The target was the cytotoxic translational repressor of a toxin-antitoxin stability system from Sulfolobaceae.

Target sequence: MRGLNHYKLFLFKAPQRLRRESDKDYAYKILQLVSINLNLGKPLRYKIYNEGNYKKIHAITDKGLIIVKYVEEKEAIAIVKIRKQIRTRFRYFK

Starting nanobody (VHH), numbered sequentially along the chain: EVQLVESGGGLVQPGGSLRLSCAASGFTLSTKLIAWFRQAPGKEREGVSGIISALRTIYYADSVKGRFTISSDNAKNTVYLQMNSLRPEDTAVYYCARIRAGTPVGLSPSTADYWGKGTLVTVSS

Backbone model:
């Protein structure tokens, strides 16, 4: 497992998923939770990846880059880098 | 009952290595954020490293990056901290802790819900 340089980590419980929520709806709800609580700005664009045992969101916001790894309704972790790389694509994601 | 038991501390010369272990019981370790903290005499407890292996995520404090490696053995429900290139400044009691989930919270002593009793590491000539 690889370490992450220059990132802050935030642990949380992934919210309840409602039956009517698509994968994209649920992912956006998670991003809003993270962005609001950490004051990271509006999610501008994001992609969802299925990693088998967990899902991963890569997002760009007004103020930074967010990666969220989660199992639905279980533990989740947000990996956040503030600001300096907002204008470039994620190039450290695997 | 949730328990965290640290071991592997001791006396080592500068430049030496130690491997700390944190054996967990009462919960599945891989699904929780487990972190090492340390407290030097006269200083506040500080975060060193953390892992949540089910999400393949690891954290290091800047002061230990490149020298310390955190890992887990899920079959043994145990987390390890390999400490290389030890310095006198690394002298501290090292604690294993489980981090409470909730609203998004950072890694700090105030976010731990369970602590081990600690293991002493002394780096001295």
């Amino acid at each position: 497992m690889r370490g992450l340089n220059h990132y802050k980590l935030f642990l949380f419980k992934a919210p309840q998923r409602l039956r009517r929520e698509s994968d994209k709806d649920y992912a956006y709800k998670i991003l809003q939770l993270v962005s609001i609580n950490l004051n990271l700005g509006k999610p501008l664009r994001y992609k969802i990846y299925n990693e088998g045992n967990y899902k991963k969101i890569h997002a760009i916001t007004d103020k930074g880059l967010i990666i969220v790894k989660y199992v639905e309704e279980k533990e989740a972790i947000a990996i956040v880098k503030i600001r300096k790389q907002i204008r470039t694509r994620f190039r450290y994601f695997k | 009952e949730v328990q965290l038991v640290e071991s592997g501390g001791g006396l080592v010369q500068p430049g030496g290595s130690l491997r700390l272990s944190c054996a967990a019981s009462g919960f599945t370790l891989s699904t929780k954020l487990i972190a090492w903290f340390r407290q030097a005499p006269g200083k506040e407890r500080e975060g060193v490293s953390g892992i949540i292996s089910a999400l393949r995520t690891i954290y290091y404090a800047d002061s230990v990056k490149g020298r310390f490696t955190i890992s887990s053995d899920n079959a043994k429900n145990t987390v390890y901290l390999q400490m290389n290139s030890l310095r006198p400044e690394d002298t501290a009691v090292y604690y294993c802790a489980r981090i409470r989930a909730g609203t998004p919270v950072g890694l700090s002593p105030s976010t731990a819900d369970y602590w081990g009793k600690g293991t002493l590491v002394t780096v001295s000539s």

All structures and effects on binding described here were computed, and none was measured.

The first step applied K32Y/L55F to the starting design, which served as the reference. Binder K32, in CDR1, had no persistent contact with the target. Binder L55, in CDR2, lay against target Y54, K69, Y70, E75, A76 and I77 and made a backbone hydrogen bond to K69. The pair produced a predicted loss and was dropped. Y32 also stayed out of steady contact, while F55 kept the leucine's partners and added a backbone hydrogen bond to target Y54. The binder shifted, possibly to accommodate the larger ring, but the two changes could not be judged separately.

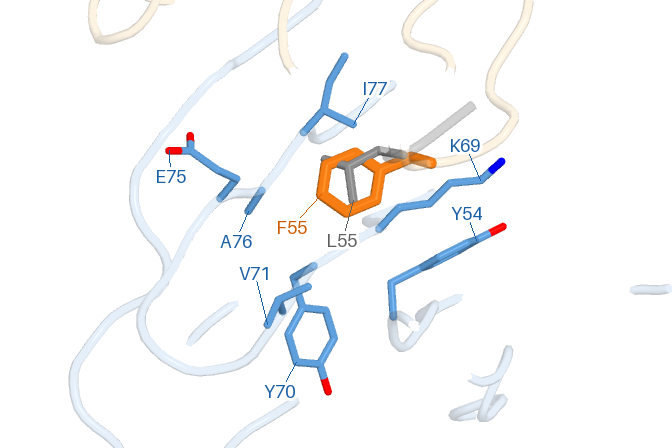
L55F beside target Y54, K69, Y70, V71, E75, A76 and I77, with the old side chain in gray, the new one in orange and the target's residues in blue. In every panel, a dashed line is a polar contact in that particular model; the text follows the consensus of the predictions, so the two can differ.

Step 2 combined L55I/I58L in CDR2, exchanging two side chains for their isomers. L55 occupied the site just described, and I58 touched target M1. A large predicted loss followed, and the reference was unchanged. The variant could not be placed reliably on the target, so no new contacts could be assigned. Moving a branch point alters shape while preserving size and hydrophobicity, which suggested that shape mattered at one or both positions.

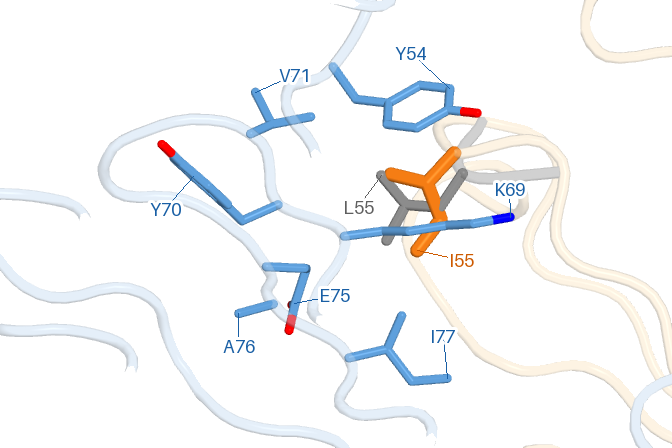
L55I with target Y54, K69, Y70, V71, E75, A76 and I77.

In step 3, A54S added a hydroxyl to a CDR2 alanine that only grazed target Y54. The result was a predicted gain, and this variant became the reference. Binder S54 formed a hydrogen bond with target E75, and the binder settled into a different position. Serine probably suited the site because it offered the carboxylate a donor with very little added bulk.

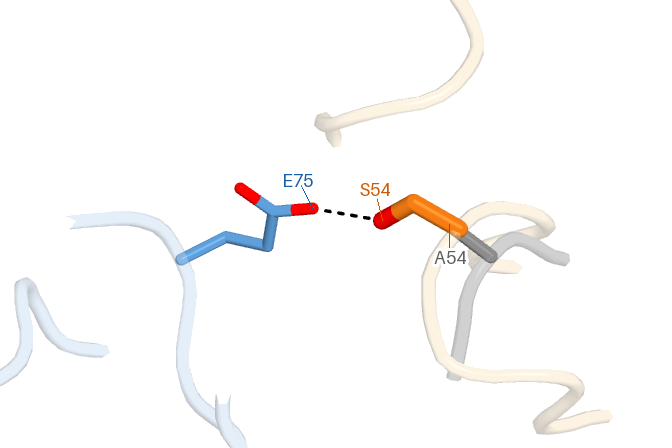
A54S next to target E75.

Step 4 introduced G102F in CDR3, where the glycine shared a main-chain hydrogen bond with L11 in a target strand. This was rejected with a large predicted loss. F102 kept that bond and reached target F12 and K13, but its neighbors let go: binder A101 left target L11, P104 left target L38, and V105 lost its main-chain bond to target L9. The loop may have needed the small size or conformational freedom of glycine to lie along the strand.

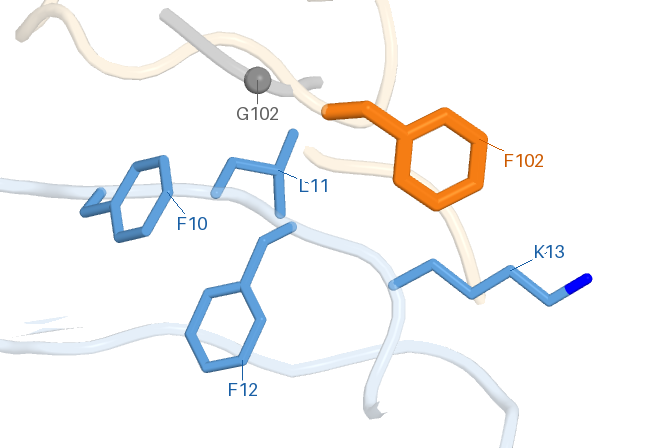
G102F alongside target F10, L11, F12 and K13.

L55I was made alone in step 5, replacing the leucine that nestled among target Y54, K69, Y70, E75, A76 and I77. The predicted loss was large, and the A54S design remained the reference. Again no dependable binding geometry emerged. Isoleucine branches directly beside the backbone and probably could not fill the space as leucine did. This change by itself could therefore have accounted for the result of step 2.

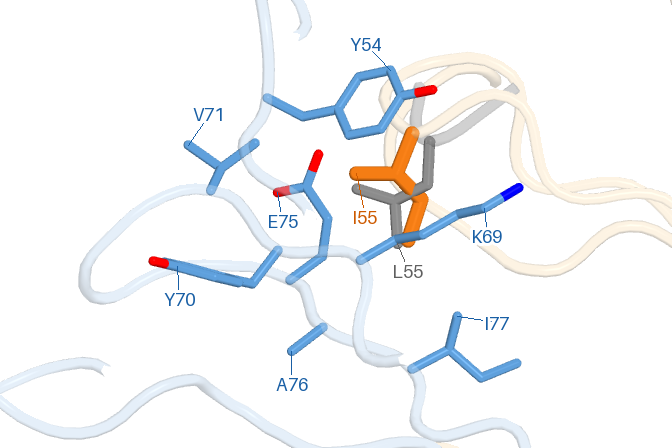
The single change L55I among target Y54, K69, Y70, V71, E75, A76 and I77.

Step 6 returned to binder position 54 with S54Y, replacing the serine that was hydrogen-bonded to target E75. It gave a predicted loss and was not kept. The tyrosine rested against target V71 instead, and binder T31 and L55 both lost contact with E75, although binder K32 gained a salt bridge to it. The ring was probably too long to present its hydroxyl where serine had, and it appeared to disturb the packing around the glutamate.

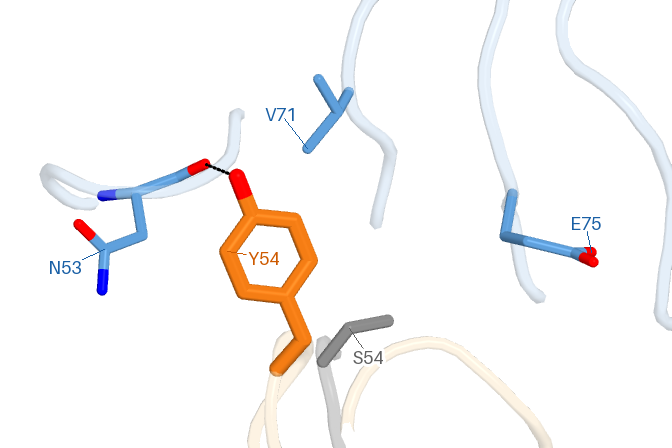
S54Y with target N53, V71 and E75.

In step 7, R100S removed a long, positively charged CDR3 side chain that made only glancing contact with target L11. Predicted binding was essentially unchanged, and the reference retained arginine. S100 was just as marginal to the interface, suggesting that neither length nor charge contributed much at this position.

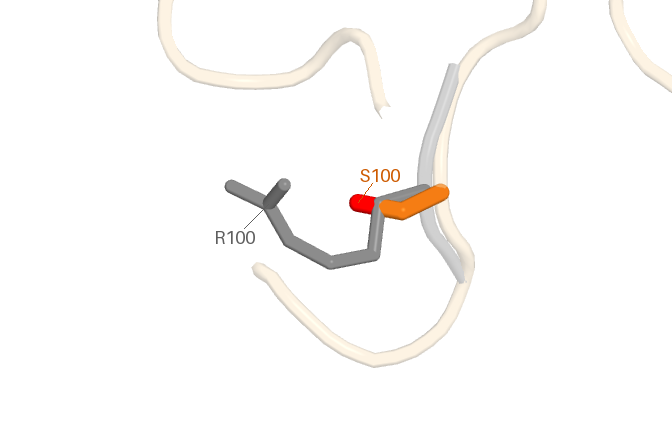
R100S, with no target residue close enough to be drawn.

Step 8 paired T31N/I99L. Binder T31, in CDR1, leaned against target E75, and I99, in CDR3, only brushed target L11. Together they brought a large predicted loss and were discarded. The modelled complex was too uncertain for contacts to be read. Both changes removed a branch next to the backbone, which could have altered local packing or loop shape, but their individual effects were unresolved.

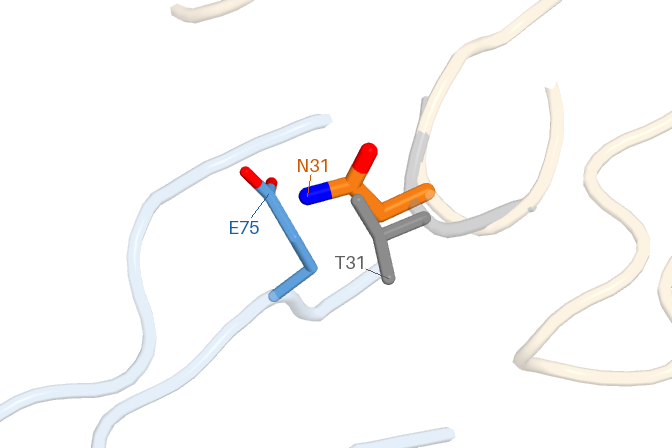
T31N near target E75.

Step 9 made A101H/L107V, both in CDR3. A101 touched target L11, whereas L107 had little more than a passing contact with target L9. With a predicted gain, the double variant became the reference. H101 kept the L11 contact and extended to target E75, V107 met target F90, and binder I99 now packed against L11. The larger histidine may have filled space between L11 and E75, and the shorter valine may have let the loop sit more closely, although neither change was tested alone.

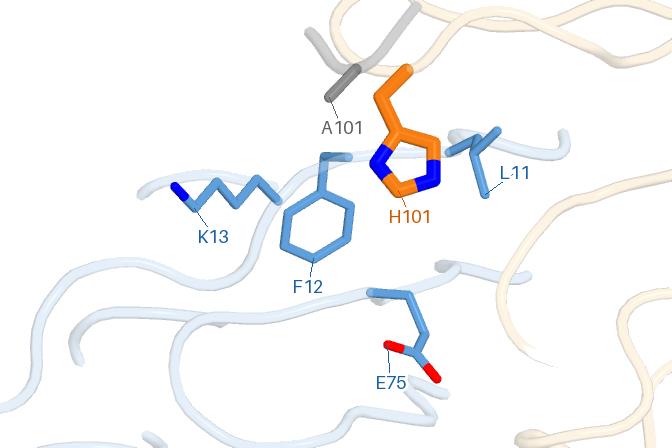
A101H with target L11, F12, K13 and E75.

In step 10, T57V replaced a hydroxyl with a methyl group in CDR2. The threonine had formed a hydrogen bond to target K69 and rested against target I77. A predicted loss resulted, so threonine stayed. V57 touched both residues, but the hydrogen bond was gone and the binder moved. Because valine and threonine are nearly the same shape, the missing polar interaction was the likeliest cause.

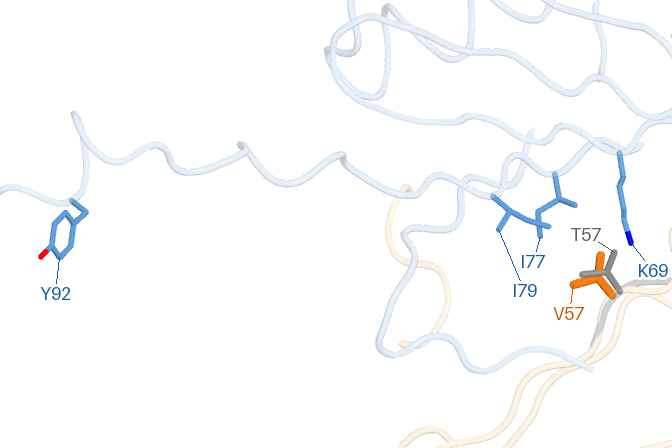
T57V with target K69, I77, I79 and Y92.

Step 11, I58G, removed the adjacent CDR2 side chain, which in the current reference only skimmed target Y92 and F93. There was no appreciable predicted gain or loss, and the change was not adopted. G58 formed a main-chain hydrogen bond with F93. Binder K65, I70 and V105 picked up contacts with target R91, F93 and L9, respectively, while H101 lost its contact with target E75. These differences may have offset one another, and the isoleucine side chain appeared dispensable.

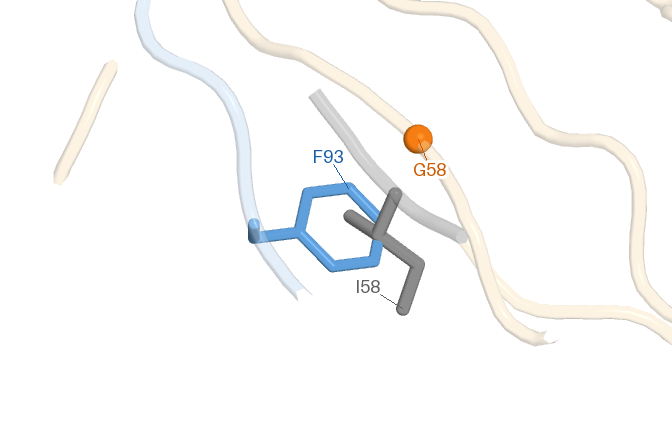
I58G next to target F93.

Step 12 placed a small polar residue at binder position 55 with L55S. The leucine was still surrounded by target Y54, K69, Y70, E75, A76 and I77. This change incurred a large predicted loss and was set aside. No trustworthy arrangement of the complex was obtained. Serine would probably have left most of the leucine's space empty, giving up its nonpolar packing.

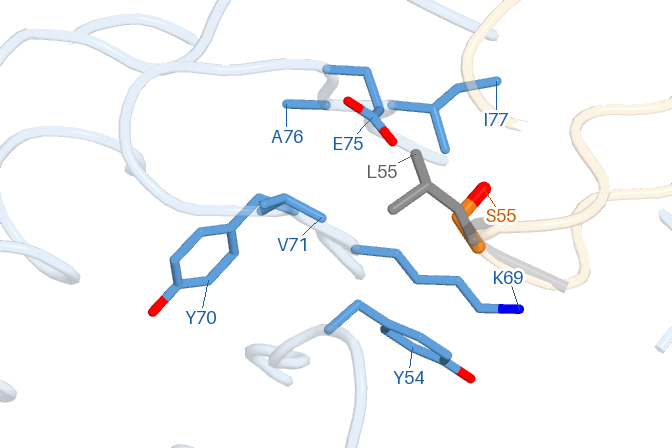
L55S laid onto the earlier design's pose, with target Y54, K69, Y70, V71, E75, A76 and I77.

In step 13, L55D substituted a carboxylate for the same leucine, whose partners included both K69 and E75 of the target. Here too the predicted loss was large, and the reference stood. The variant had no well-defined placement. Although a lysine was nearby, aspartate would be costly to shield from water and might be repelled by E75. The site appeared to call for a fitted hydrocarbon despite its charged neighbors.

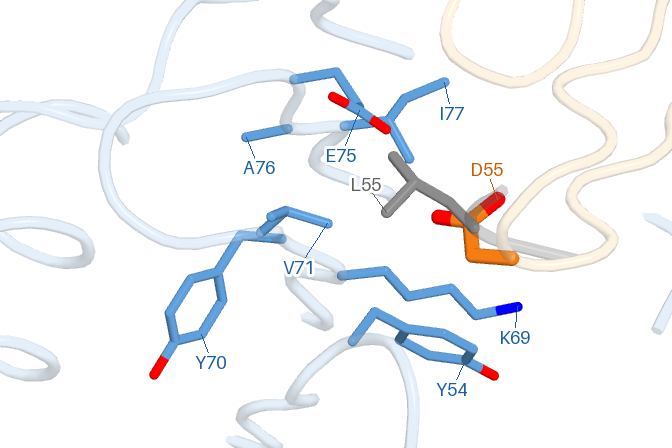
L55D superimposed on the earlier design's pose, with target Y54, K69, Y70, V71, E75, A76 and I77.

Step 14 shortened binder T57 with T57A, removing the groups that bonded to target K69 and touched target I77. A large predicted loss ruled it out. A57 hardly reached either residue, and the binder was displaced. Binder L33 and I99 came away from target L11, and H101 from target E75. Taken with the milder loss for valine, this suggested that threonine contributed through both its hydroxyl and its branched bulk.

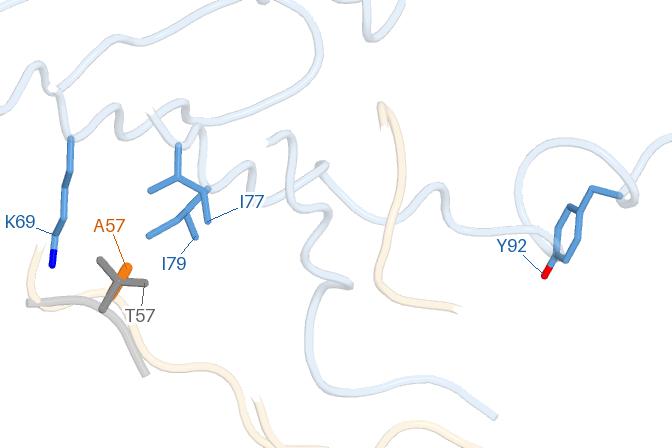
T57A with target K69, I77, I79 and Y92.

In step 15, P104L replaced a CDR3 proline that lay against target F10. The change yielded a predicted gain and was carried forward. L104 kept F10 and also reached L38 in a target helix, while binder H101 gained contacts with target F12 and K13. Around target E75, binder K32 formed a salt bridge, but the T31 contact and the S54 hydrogen bond were lost. Leucine's longer nonpolar side chain probably covered the F10 and L38 patch better, and removing the proline ring may also have let the loop adjust.

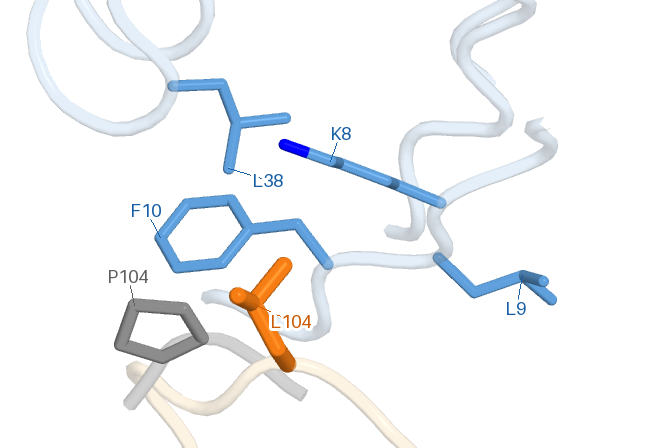
P104L with target K8, L9, F10 and L38.

Step 16, L33V, shortened a CDR1 side chain that was in contact with target L11. This was a predicted gain, and the variant became the reference. V33 still touched L11. At target E75, the binder's T31 contact and S54 hydrogen bond returned, while the K32 salt bridge and a hydrogen bond from H101 disappeared. The smaller residue may have let CDR1 and CDR2 settle more comfortably around E75, although this exchange of contacts did not clearly explain the gain.

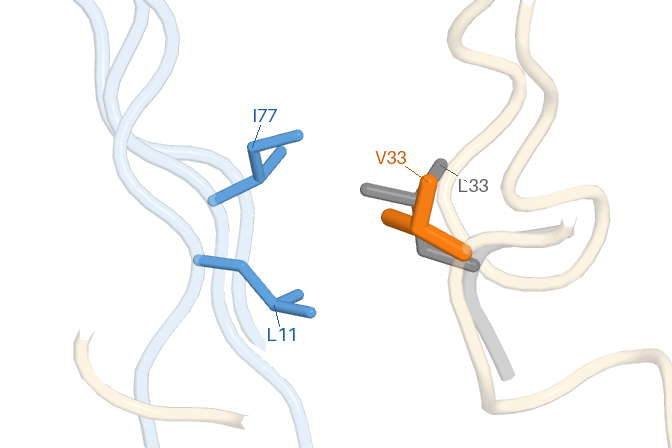
L33V beside target L11 and I77.

Step 17 introduced a long, positively charged side chain with L55R. The leucine had its usual contacts with target Y54, K69, Y70, E75, A76 and I77, including the backbone hydrogen bond to K69. The outcome was a large predicted loss, and leucine was retained. R55 kept that bond, touched target Y54, K69 and I77, and donated a hydrogen bond to the E75 backbone, but no longer packed against Y70, E75 or A76. The binder changed position, and its T31, I52 and S54 all lost hold of E75. Arginine was probably too long and polar for a site that had favored leucine over every alternative tried.

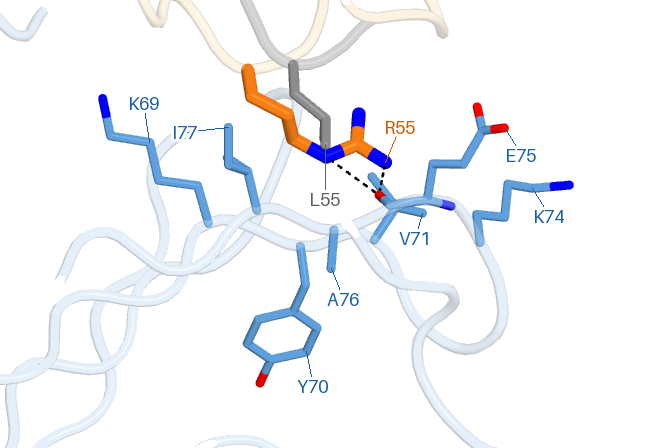
L55R with target K69, Y70, V71, K74, E75, A76 and I77.

In step 18, T31Y put an aromatic ring in place of the CDR1 threonine resting on target E75. It caused a large predicted loss and was rejected. Y31 scarcely touched the glutamate, and the hydrogen bond from binder S54 was lost, although the K32 salt bridge reappeared. As with S54Y, a bulky ring seemed to disrupt the compact arrangement around E75, and the salt bridge did not compensate.

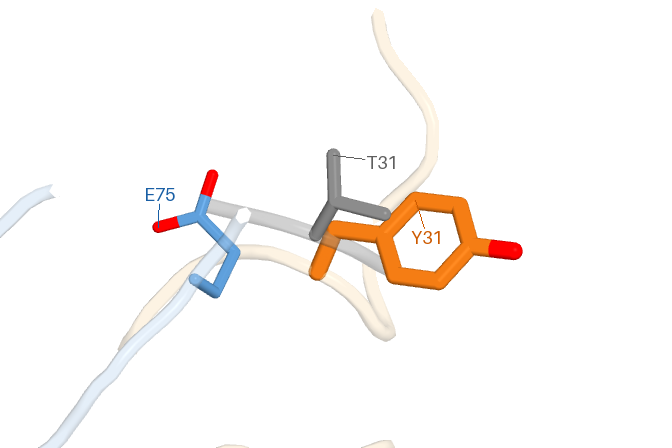
T31Y near target E75.

The best design overall was the reference from step 16, carrying L33V/A54S/A101H/P104L/L107V. It showed a large predicted gain over the starting nanobody, and its interface was modelled with confidence.

Final sequence: EVQLVESGGGLVQPGGSLRLSCAASGFTLSTKVIAWFRQAPGKEREGVSGIISSLRTIYYADSVKGRFTISSDNAKNTVYLQMNSLRPEDTAVYYCARIRHGTLVGVSPSTADYWGKGTLVTVSS

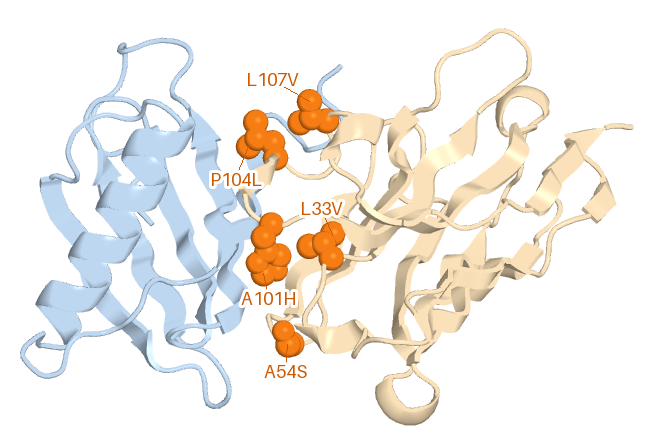
The whole final complex, with the target in pale blue, the binder in pale orange and the side chains that differ from the start as orange spheres.

The predictions favored a binder that held two neighboring regions of this target. In the first, CDR2 addressed target Y54 and the strand residues from K69 to I77. Leucine was preferred at binder position 55, where its particular nonpolar shape seemed to matter, and the backbones of L55 and R56 bonded to target K69. Position 57 favored threonine, which supplied both a hydroxyl for K69 and packing against I77. Target E75 was best served by a small hydrogen-bond donor, serine, at position 54, with binder T31 and I52 packed alongside.

In the second region, CDR3 ran along the target strand from L9 to K13, with main-chain hydrogen bonds from binder G102 and T103 to L11 and from V105 to L9. Binder V33, I99, H101 and V105 gathered around target L11, and H101 also reached F12 and K13. The predictions preferred the compact valine at position 33, glycine at 102, and leucine at 104 to span target F10 and L38. H101 and V107 were supported only as a pair. At the margin, binder Y59 touched target L4 and L9, and D62 touched target G3, but neither was varied.

The predictions argued against isoleucine, small polar residues or charged residues at binder position 55, against removing the hydroxyl or bulk at 57, and against large aromatic rings at 31, 54 and 102. Positions 58 and 100 tolerated much smaller residues without benefit. New contacts were generally not favored when they came at the expense of the fit around L55 or the pairing of CDR3 with the target strand.